Building a Minibinder for a Bacterial DUF5675 Domain, Edit by Edit

The target is a DUF5675 domain-containing protein from Bacteria, and the binder is an 87-residue minibinder. These are the two starting sequences.

Target: MITLTRSNAEYFDIDGVFGKLVLQSGDENINLYTKEKIWSIMDKWPYGKPIDSCVPNGEYQIVRQYSPLNKSEELFLYNPDIGVYVYSADRKSATQRYGSIITYQDIHNIAEGCVQVGMNIAQKNGKRALTNTTKAYNILRSWVDKKNEQAIKIKWGRDRII

Starting binder: MSERYERLIRVMQDLGGLGEALREILDMSDEEKEELRRAIEEYGKERGSTVPAVLAFRFALMLSQVPPEEREEFIEDFVEAVKRRYQ

Predicted structure:
């Protein structure tokens, strides 16, 4: 079971929101951290404003698929019932999301409501940032492959993540 | 800018009624929310800074993803966090 809990208070900021990612299966429990863009909508963007917003709260399938932009196989978030697709061409309207991945890369360098993962949160140049993001991504990737787990639940939470 | 929106922005900027402001925004129609968003932008251009109001407005939008029975607790947590940060 993979659960992302986004912070609702101390880590709810103009330039991003941090969360805790828990990987749990039987006797294994791994805690990672995340960074996403904040939830940002206008009247026309019920699924969050493309590029500017994280994806909606909900349960997603993790879909392993090649990304032409990244020239690599990525972990895409997919739930058409809440307007999130792998590819733009599959959307039913222009307000729906596509191309949101779980990644190690800085969310400014990746399109659409992506989730950056890291081993910890630290201060760098007066801003919070994730650390050891490649290591965290490799842990997550290995977990998804080894456990054949293809679902993630994303929600807002009340607890502080630190 | 309407008097309603200007009043809400001032309340949020002064931190003196954030919970009531959030509840009012939550009850707004989508059109009213968009009008308020634009009003916050205009206020910032005229007055310099709108960080508390922007945070409060975006938090109110996030509450739509929170089960209704949990929303008051989220509001209380946010109000306390913002007060600690800006007071």
């Amino acid at each position: 079971m993979i659960t992302l809990t986004r912070s609702n208070a101390e880590y709810f900021d103009i330039d991003g929101v941090f969360g805790k990612l828990v990987l749990q299966s039987g006797d294994e429990n791994i805690n990672l951290y995340t960074k996403e863009k904040i939830w940002s909508i206008m009247d026309k963007w019920p699924y969050g404003k493309p590029i500017d917003s994280c994806v909606p709260n909900g349960e997603y399938q993790i879909v392993r698929q090649y990304s032409p932009l990244n020239k690599s196989e990525e972990l895409f978030l997919y739930n058409p019932d809440i307007g999130v697709y792998v590819y733009s061409a599959d959307r039913k309207s222009a307000t729906q999301r596509y191309g949101s991945i779980i990644t190690y890369q800085d969310i400014h360098n990746i399109a659409e409501g992506c989730v950056q993962v890291g081993m910890n949160i630290a201060q760098k140049n007066g801003k919070r940032a994730l650390t050891n993001t490649t290591k965290a991504y490799n842990i997550l990737r290995s977990w998804v492959d080894k456990k054949n787990e293809q679902a993630i639940k994303i929600k807002w939470g009340r607890d502080r993540i630190i | 800018m309407s008097e309603r929106y200007e009043r809400l922005i001032r309340v949020m900027q002064d931190l003196g009624g954030l919970g009531e402001a959030l509840r009012e925004i939550l009850d707004m129609s989508d059109e009213e929310k968009e009008e308020l968003r634009r009003a916050i932008e205009e206020y910032g251009k005229e007055r310099g800074s709108t960080v508390p109001a922007v945070l409060a407005f975006r938090f109110a939008l996030m509450l739509s993803q929170v089960p209704p029975e949990e929303r008051e607790e989220f509001i209380e947590d946010f109000v306390e966090a913002v007060k600690r940060r800006y007071q």

Both the structures and the rankings below are computed from models, and no binding has been tested in the laboratory.

The target site is built largely from loops. One loop offers Asn8, Ala9, Glu10, Phe12, Asp13 and Ile14. Another runs from Ile38 through Trp39, Ser40, Ile41 and Met42 to Asp43 and Lys44. Between and beside them sit Asn57, Trp156, Gly157 and Arg158. The surface is therefore mixed: greasy and aromatic patches, acids at Glu10, Asp13 and Asp43, and a base at Arg158.

The binder meets it with three helices. In the starting model, helix 3 lies near target Asp43, with the binder's Asp30 and Glu34 close by. Helix 4 covers the middle through Leu55, Arg58, Phe59, Leu61, Met62 and Gln65. Helix 5 reaches Arg158 with Glu73, Phe74 and Asp77, and the acids Glu10 and Asp13 with Arg84 and Arg85. In each round, edits are made to the best design so far, the incumbent.

Round 1 tries Phe59→His/Phe74→Met. Phe59, on helix 4, rests on target Asn8 and Phe12. Phe74, on helix 5, covers target Asn8, Trp156, Gly157 and Arg158. The pair is a predicted loss, and the incumbent stays. The new side chains have no reliable modeled placement, so the contacts don't explain the result, and neither edit can be singled out.

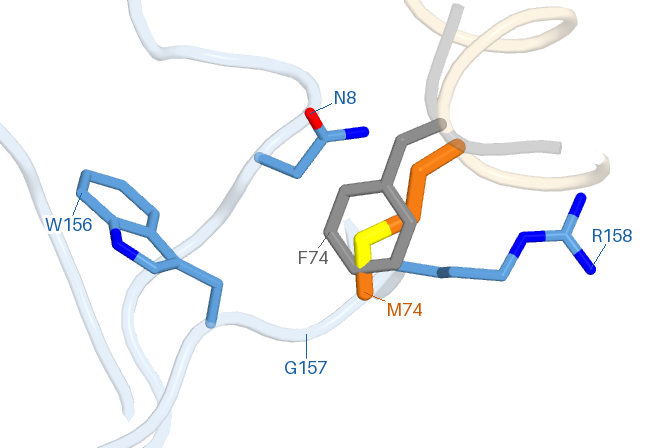
Close-up of Phe74→Met near target Asn8, Trp156, Gly157 and Arg158, with the old side chain in gray, the new one in orange and the target's residues in blue. Each close-up shows one of several predicted models, with close polar atoms joined by dashes; the description keeps to bonds found in a majority of the models.

Round 2 combines Glu31→Ala/Leu55→Met/Phe74→Arg. Glu31 has only a marginal contact with target Asp43, while Leu55 sits against target Asp13 and Ile14. Phe74 again covers Asn8, Trp156, Gly157 and Arg158 of the target. The combination ranks far worse, so the incumbent is kept. The model gives no trustworthy position for the new residues. One plausible factor is that Arg74 puts a positive charge where the target already has Arg158.

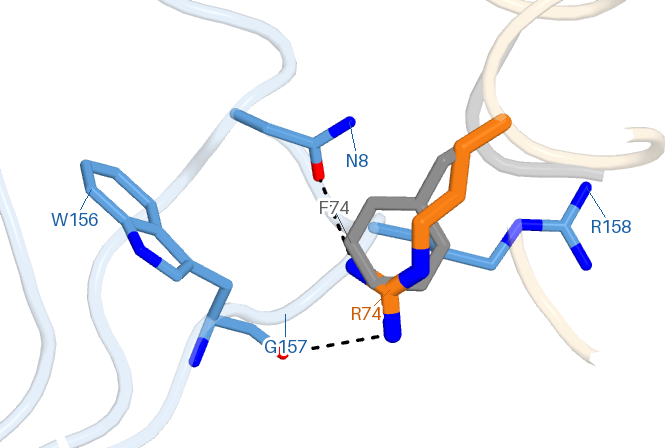
Close-up of Phe74→Arg near target Asn8, Trp156, Gly157 and Arg158.

Round 3 makes Asp30→Leu/Arg58→Tyr/Ala81→Val. Asp30, on helix 3, lies against target Asp43, acid beside acid. Arg58 packs on target Phe12 and Ile38, and Ala81, on helix 5, touches target Ala9. This set is predicted to strengthen binding by a large margin and becomes the new incumbent. Leu30 now packs on target Ile41, Tyr58 on Ile38 and Ser40, and Val81 on Ala9 and Glu10. Elsewhere, the binder's Met62 gains target Phe12 and its Asp77 gains a hydrogen bond to target Asn8. Removing a like charge near Asp43 probably helps, though the three edits are not separated.

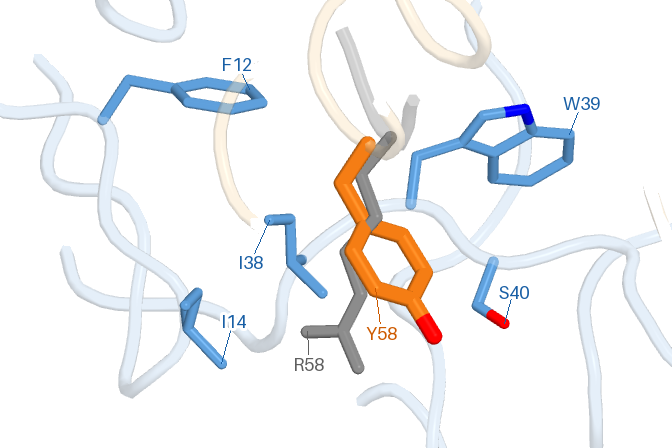
Close-up of Arg58→Tyr near target Phe12, Ile14, Ile38, Trp39 and Ser40.

Round 4 swaps one greasy side chain for another at three positions: Leu61→Phe/Met62→Leu/Phe74→Leu. Leu61 packs on target Met42. Met62 covers target Asn8, Phe12 and Trp156, and Phe74 holds its usual place over Asn8, Trp156, Gly157 and Arg158. The trio is computed to be strongly unfavorable, and the incumbent stands. None of the replacements settles into a dependable pose. Since all three remain hydrophobic, size and shape may matter here as much as greasiness.

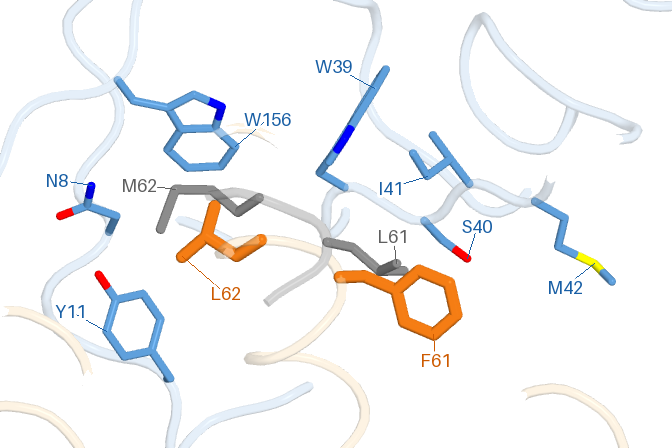
Close-up of Met62→Leu and Leu61→Phe near target Asn8, Tyr11, Trp39, Ser40, Ile41, Met42 and Trp156.

Round 5 turns to charge with Glu34→Arg/Asp77→Glu. Glu34, on helix 3, packs on target Met42 and hydrogen-bonds to the backbone of target Asp43, despite the like charge of that residue's side chain. Asp77 hydrogen-bonds to target Asn8 and forms a salt bridge with target Arg158. The double edit is predicted to weaken binding greatly, and the incumbent remains. Arg34 keeps only Met42. Glu77 keeps the bond to Asn8 but merely packs on Arg158. The lost polar contacts are a likely contributor, in proportions the round cannot show.

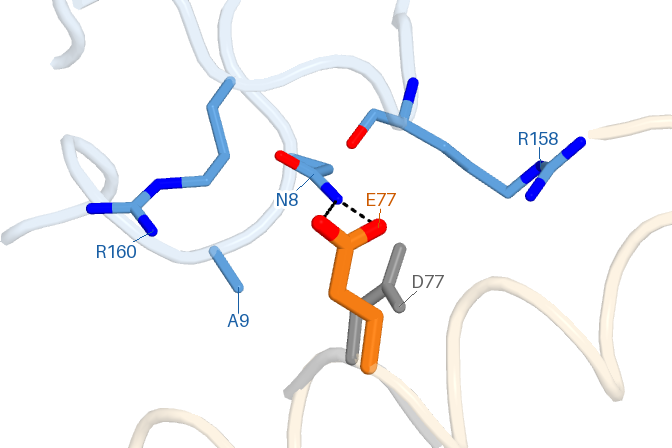
Close-up of Asp77→Glu near target Asn8, Ala9, Arg158 and Arg160.

Round 6 introduces Leu55→Asp/Gln65→Leu/Val81→Arg. Leu55 packs on target Phe12, Asp13 and Ile14. Gln65 lies against target Trp39, Asn57 and Trp156 and hydrogen-bonds to the backbone of Asn57. Val81 touches target Ala9 and Glu10. By the score this set is far inferior, and the incumbent is unchanged. The altered residues cannot be placed with confidence. Asp55 would bring a negative charge near target Asp13, which is one possible reason among three changes.

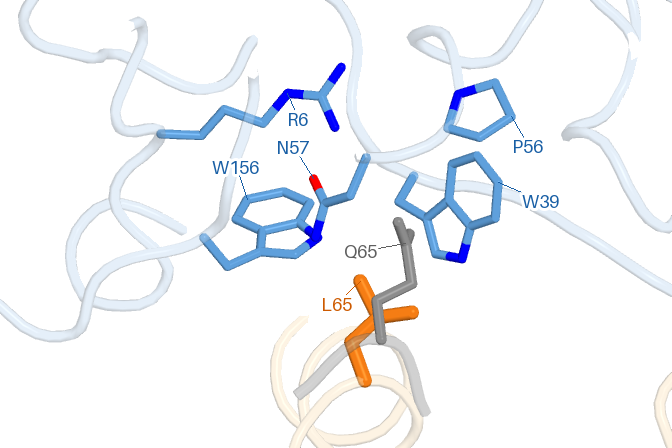
Close-up of Gln65→Leu near target Arg6, Trp39, Pro56, Asn57 and Trp156.

Round 7 pairs Thr50→Val/Phe74→Met. Thr50 is in a loop and has no lasting contact with the target. Phe74 still spans target Asn8, Trp156, Gly157 and Arg158. The pair ranks better and is carried forward as the new incumbent. Met74 keeps Asn8, Trp156 and Gly157 but gives up Arg158, while the binder's Tyr58 gains target Ile14. Val50 still touches nothing steadily. Methionine is greasy enough to go on covering the tryptophan, which fits the gain without proving its source. The same Phe74→Met edit was in the losing pair of round 1, so its surroundings or its partner may matter.

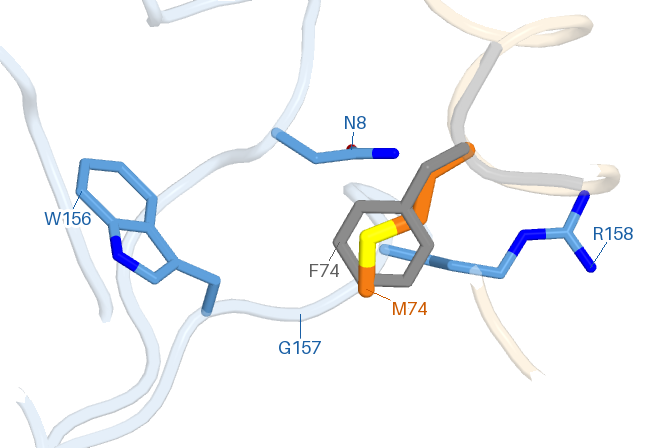
Close-up of Phe74→Met near target Asn8, Trp156, Gly157 and Arg158 in the round 7 design.

Round 8 edits helix 4 with Val54→Ile/Leu55→Val/Tyr58→Asn. Val54 packs on target Ile14, Leu55 on Phe12, Asp13 and Ile14, and Tyr58 on Ile14, Ile38 and Ser40. The result is a large predicted loss, leaving the incumbent in place. No clear pose emerges for the new side chains. Asn58 is smaller and more polar than tyrosine, so it probably covers the two isoleucines less well.

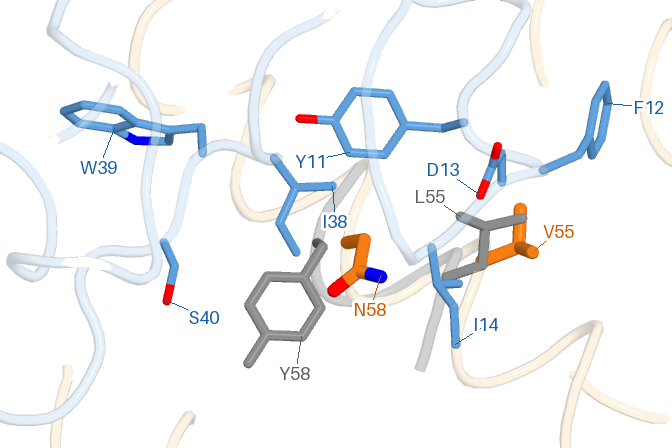
Close-up of Tyr58→Asn and Leu55→Val near target Tyr11, Phe12, Asp13, Ile14, Ile38, Trp39 and Ser40.

Round 9 stays on the same helix: Tyr58→Lys/Leu61→Phe/Met62→Asn. Tyr58 rests on target Ile14, Ile38 and Ser40, Leu61 on Met42, and Met62 on Asn8, Phe12 and Trp156. This version ranks far worse, and the incumbent holds. The model is again unsure where the replacements go. Two of them put polar or charged groups against a largely greasy part of the target, a reasonable but unisolated explanation.

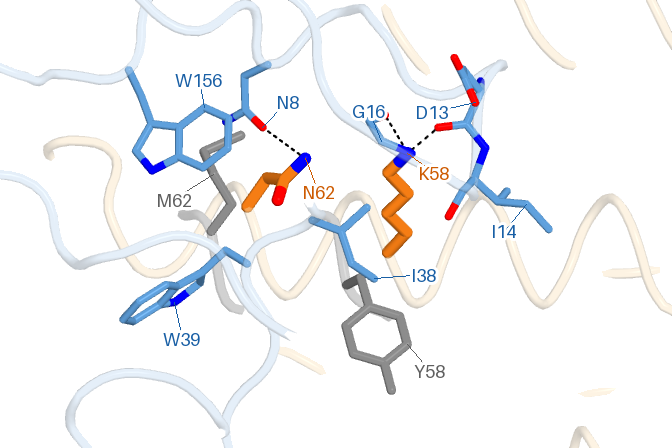
Close-up of Met62→Asn and Tyr58→Lys near target Asn8, Asp13, Ile14, Gly16, Ile38, Trp39 and Trp156.

Round 10 tests Leu55→Glu/Phe57→His/Leu61→Ile. Leu55 contacts target Phe12, Asp13 and Ile14, while Phe57 and Leu61 both pack on target Met42. The trio is computed to be highly unfavorable, so nothing carries forward. Its new contacts are not resolved. Glu55, like Asp55 earlier, would set an acid near target Asp13, and that may be part of the cost.

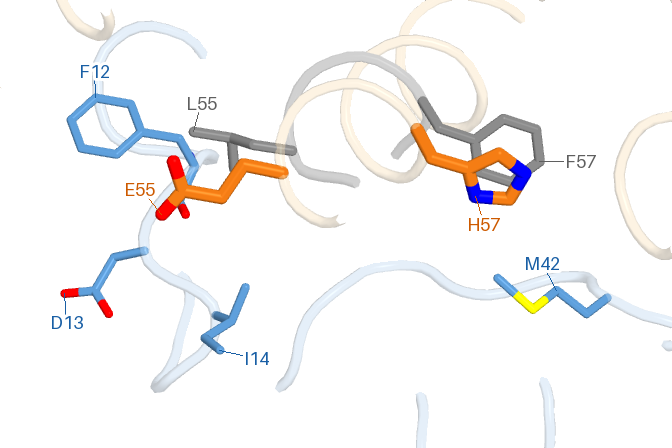
Close-up of Leu55→Glu and Phe57→His near target Phe12, Asp13, Ile14 and Met42.

Round 11 brings Glu34→Asp/Leu55→Val/Leu61→Pro. Glu34 packs on target Met42 and hydrogen-bonds to the backbone of Asp43 and Lys44. Leu55 touches Phe12, Asp13 and Ile14, and Leu61 touches Met42. The combination is predicted to weaken binding severely, and the incumbent survives. There is no dependable pose to read. Proline tends to disrupt helices, and position 61 lies in helix 4, so Pro61 is a natural suspect, though not an isolated one.

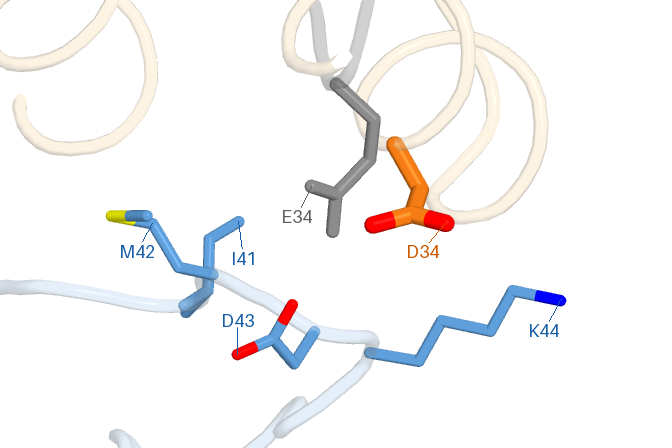
Close-up of Glu34→Asp near target Ile41, Met42, Asp43 and Lys44.

Round 12 makes Phe59→His/Pro67→Glu/Val82→Met. Phe59 packs on target Asn8 and Phe12. Pro67, in a loop, and Val82, on helix 5, have no steady target contact. The set is superior by the score and becomes the incumbent. His59 still packs on Phe12 and now hydrogen-bonds to Asn8, both to its backbone and to its side chain. Glu67 and Met82 remain without steady contacts. Elsewhere, the binder's Phe78 gains target Ala9, and its Arg85 hydrogen-bonds to the backbone of target Phe12. Histidine is both aromatic and polar, which suits this pair of neighbors, although the other two edits may also contribute.

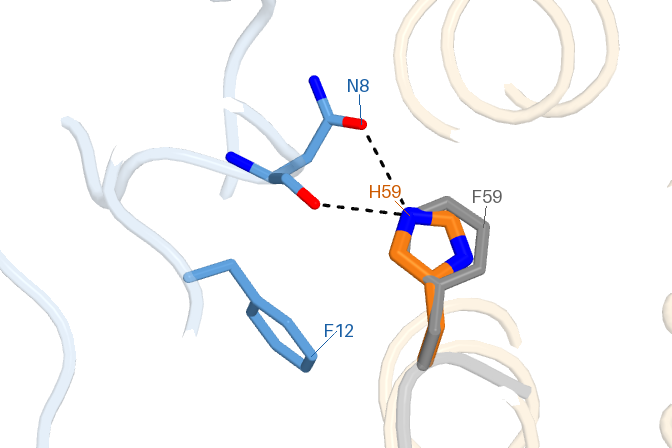
Close-up of Phe59→His near target Asn8 and Phe12.

Round 13 applies Lys33→Arg/Leu55→Met/Phe57→Tyr. Lys33 only grazes target Met42. Leu55 packs on Phe12, Asp13 and Ile14, and Phe57 on Met42. The result ranks far worse, and the incumbent stays. Met55 keeps only Phe12, while Arg33 and Tyr57 hold no steady contact. The binder's Glu34 also loses Met42 and its hydrogen bond to the backbone of Asp43. Small gains by Leu61 on Ile41 and Met74 on Arg158 do not make up for this. Lost greasy contact is the likeliest theme.

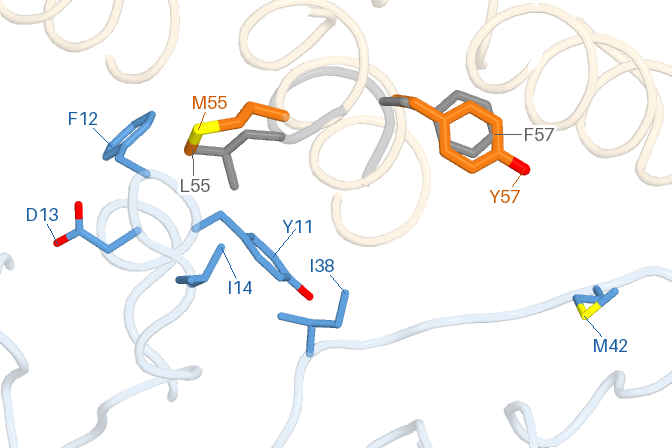
Close-up of Leu55→Met and Phe57→Tyr near target Tyr11, Phe12, Asp13, Ile14, Ile38 and Met42.

Round 14 alters Phe57→His/Glu73→Gln/Asp77→Glu. Phe57 packs on target Met42. Glu73 packs on and forms a salt bridge with target Arg158, and Asp77 forms another. The set is computed to be about neutral, so the incumbent is retained. His57 loses its contact and Gln73 keeps packing without the salt bridge. Glu77 hydrogen-bonds to Asn8 and to the backbone of Asp159, but sits near that acid's like charge. The binder's Arg37 and Leu61 lose Met42, and Arg37 also loses its salt bridge with Asp43, while Leu30 gains both target residues. Gains and losses appear to offset each other.

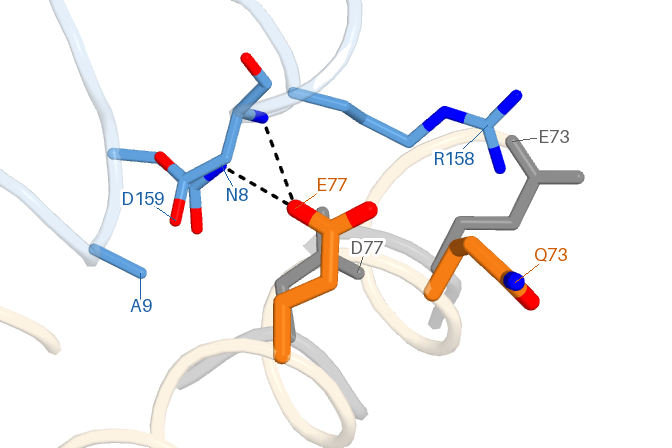
Close-up of Asp77→Glu and Glu73→Gln near target Asn8, Ala9, Arg158 and Asp159.

Round 15 tries Arg37→Tyr/Leu61→Phe/Phe78→Glu. Arg37, on helix 3, packs on target Met42 and pairs with Asp43. Leu61 packs on Met42, and Phe78 on Ala9. A large loss is predicted, and the incumbent remains. Tyr37 keeps Met42 but cannot make the salt bridge. Phe61 actually touches both Ile41 and Met42, whereas Glu78 touches nothing steadily. His59 also loses its hydrogen bond to the backbone of Asn8. The missing charge pair is a plausible part of the cost.

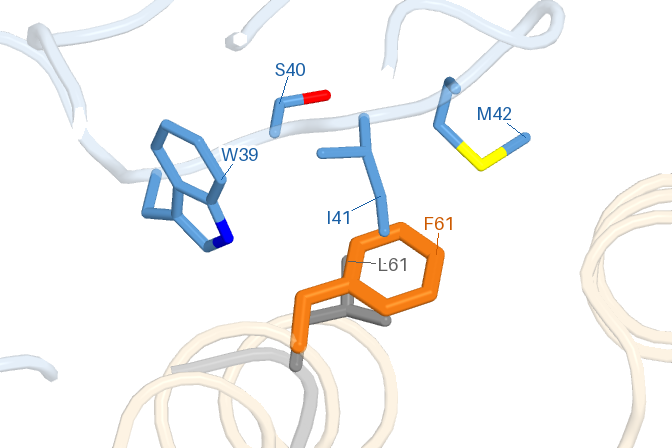
Close-up of Leu61→Phe near target Trp39, Ser40, Ile41 and Met42.

Round 16 makes two aromatic swaps, Tyr58→Trp/Phe78→Tyr. Tyr58 packs on target Ile38 and Ser40, and Phe78 on Ala9. The pair is inferior by the score, so the incumbent is kept. Trp58 reaches Phe12 and Ile38 but gives up Ser40, and Tyr78 makes only weak contact with Asn8, Ala9 and Phe12. The binder's Leu55 loses Phe12. Tryptophan's extra bulk may disturb its neighbor, but the contacts do not settle the matter.

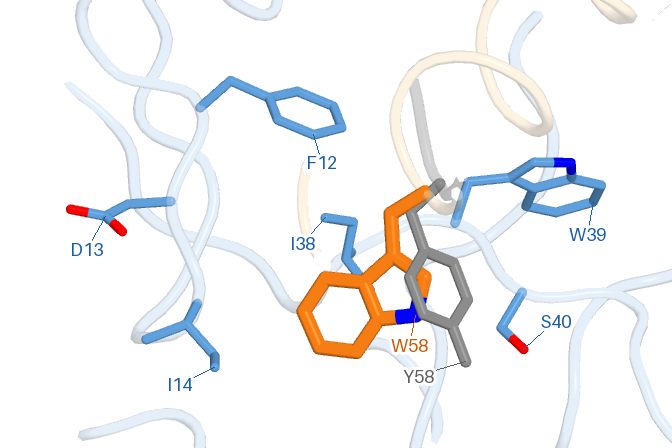
Close-up of Tyr58→Trp near target Phe12, Asp13, Ile14, Ile38, Trp39 and Ser40.

Round 17 combines Lys33→Arg/Glu73→Arg/Arg84→Pro. Lys33 barely meets target Met42, Glu73 packs on and pairs with Arg158, and Arg84 forms a salt bridge with Glu10. This is predicted to weaken binding by a wide margin, and the incumbent is not replaced. Arg73 now faces a like charge on Arg158, and neither Arg33 nor Pro84 has a steady contact. The binder's Glu34 and Arg37 also lose their polar links to Asp43. Lost charge pairing is the likely thread.

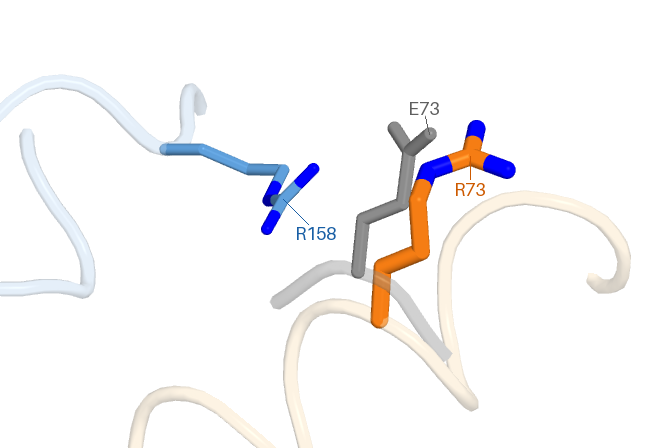
Close-up of Glu73→Arg near target Arg158.

The best design is therefore the one from round 12. It carries Asp30→Leu, Thr50→Val, Arg58→Tyr, Phe59→His, Pro67→Glu, Phe74→Met, Ala81→Val and Val82→Met, and it ranks far better than the start.

Best binder: MSERYERLIRVMQDLGGLGEALREILDMSLEEKEELRRAIEEYGKERGSVVPAVLAFYHALMLSQVEPEEREEMIEDFVEVMKRRYQ

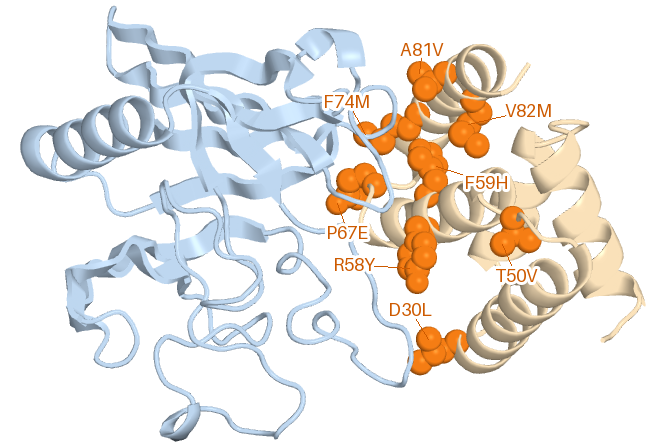
The whole final complex, with the target in pale blue, the binder in pale orange and the side chains that differ from the start as orange spheres.

What does this target want from a binder? The predictions favor a greasy center on helix 4. Leu55 covers target Phe12, Asp13 and Ile14, Leu61 meets Met42, and Met62 covers Asn8, Phe12 and Trp156. Every round that changed one of these three lost heavily, even with other hydrophobic residues, but always alongside other edits. Tyr58 suits Ile38 and Ser40: asparagine and lysine came with large losses, tryptophan with a smaller one. Phe57 looks more flexible, since histidine there was part of a neutral round.

Around that center, polar groups need specific partners. His59 can serve both Asn8 and Phe12, and Gln65 reaches the backbone of Asn57 while packing between tryptophans. At position 74, methionine is favored in the later designs, whereas arginine and leucine appeared only in losing sets.

At the edges, charge should complement the target. An acid at 73 or 77 suits Arg158; glutamine at 73 and glutamate at 77 were tolerated together, but arginine at 73 is best avoided. Arg84 and Arg85 answer Glu10 and Asp13, and Arg37 answers Asp43. Near that same Asp43, leucine is favored over aspartate at position 30, yet Glu34 seems worth keeping for its hydrogen bonds to the backbone. Avoid new acids beside Asp13 and proline within the helices. Because most edits were tested in groups, these are leanings rather than rules, and the same edit can fare differently in a different design.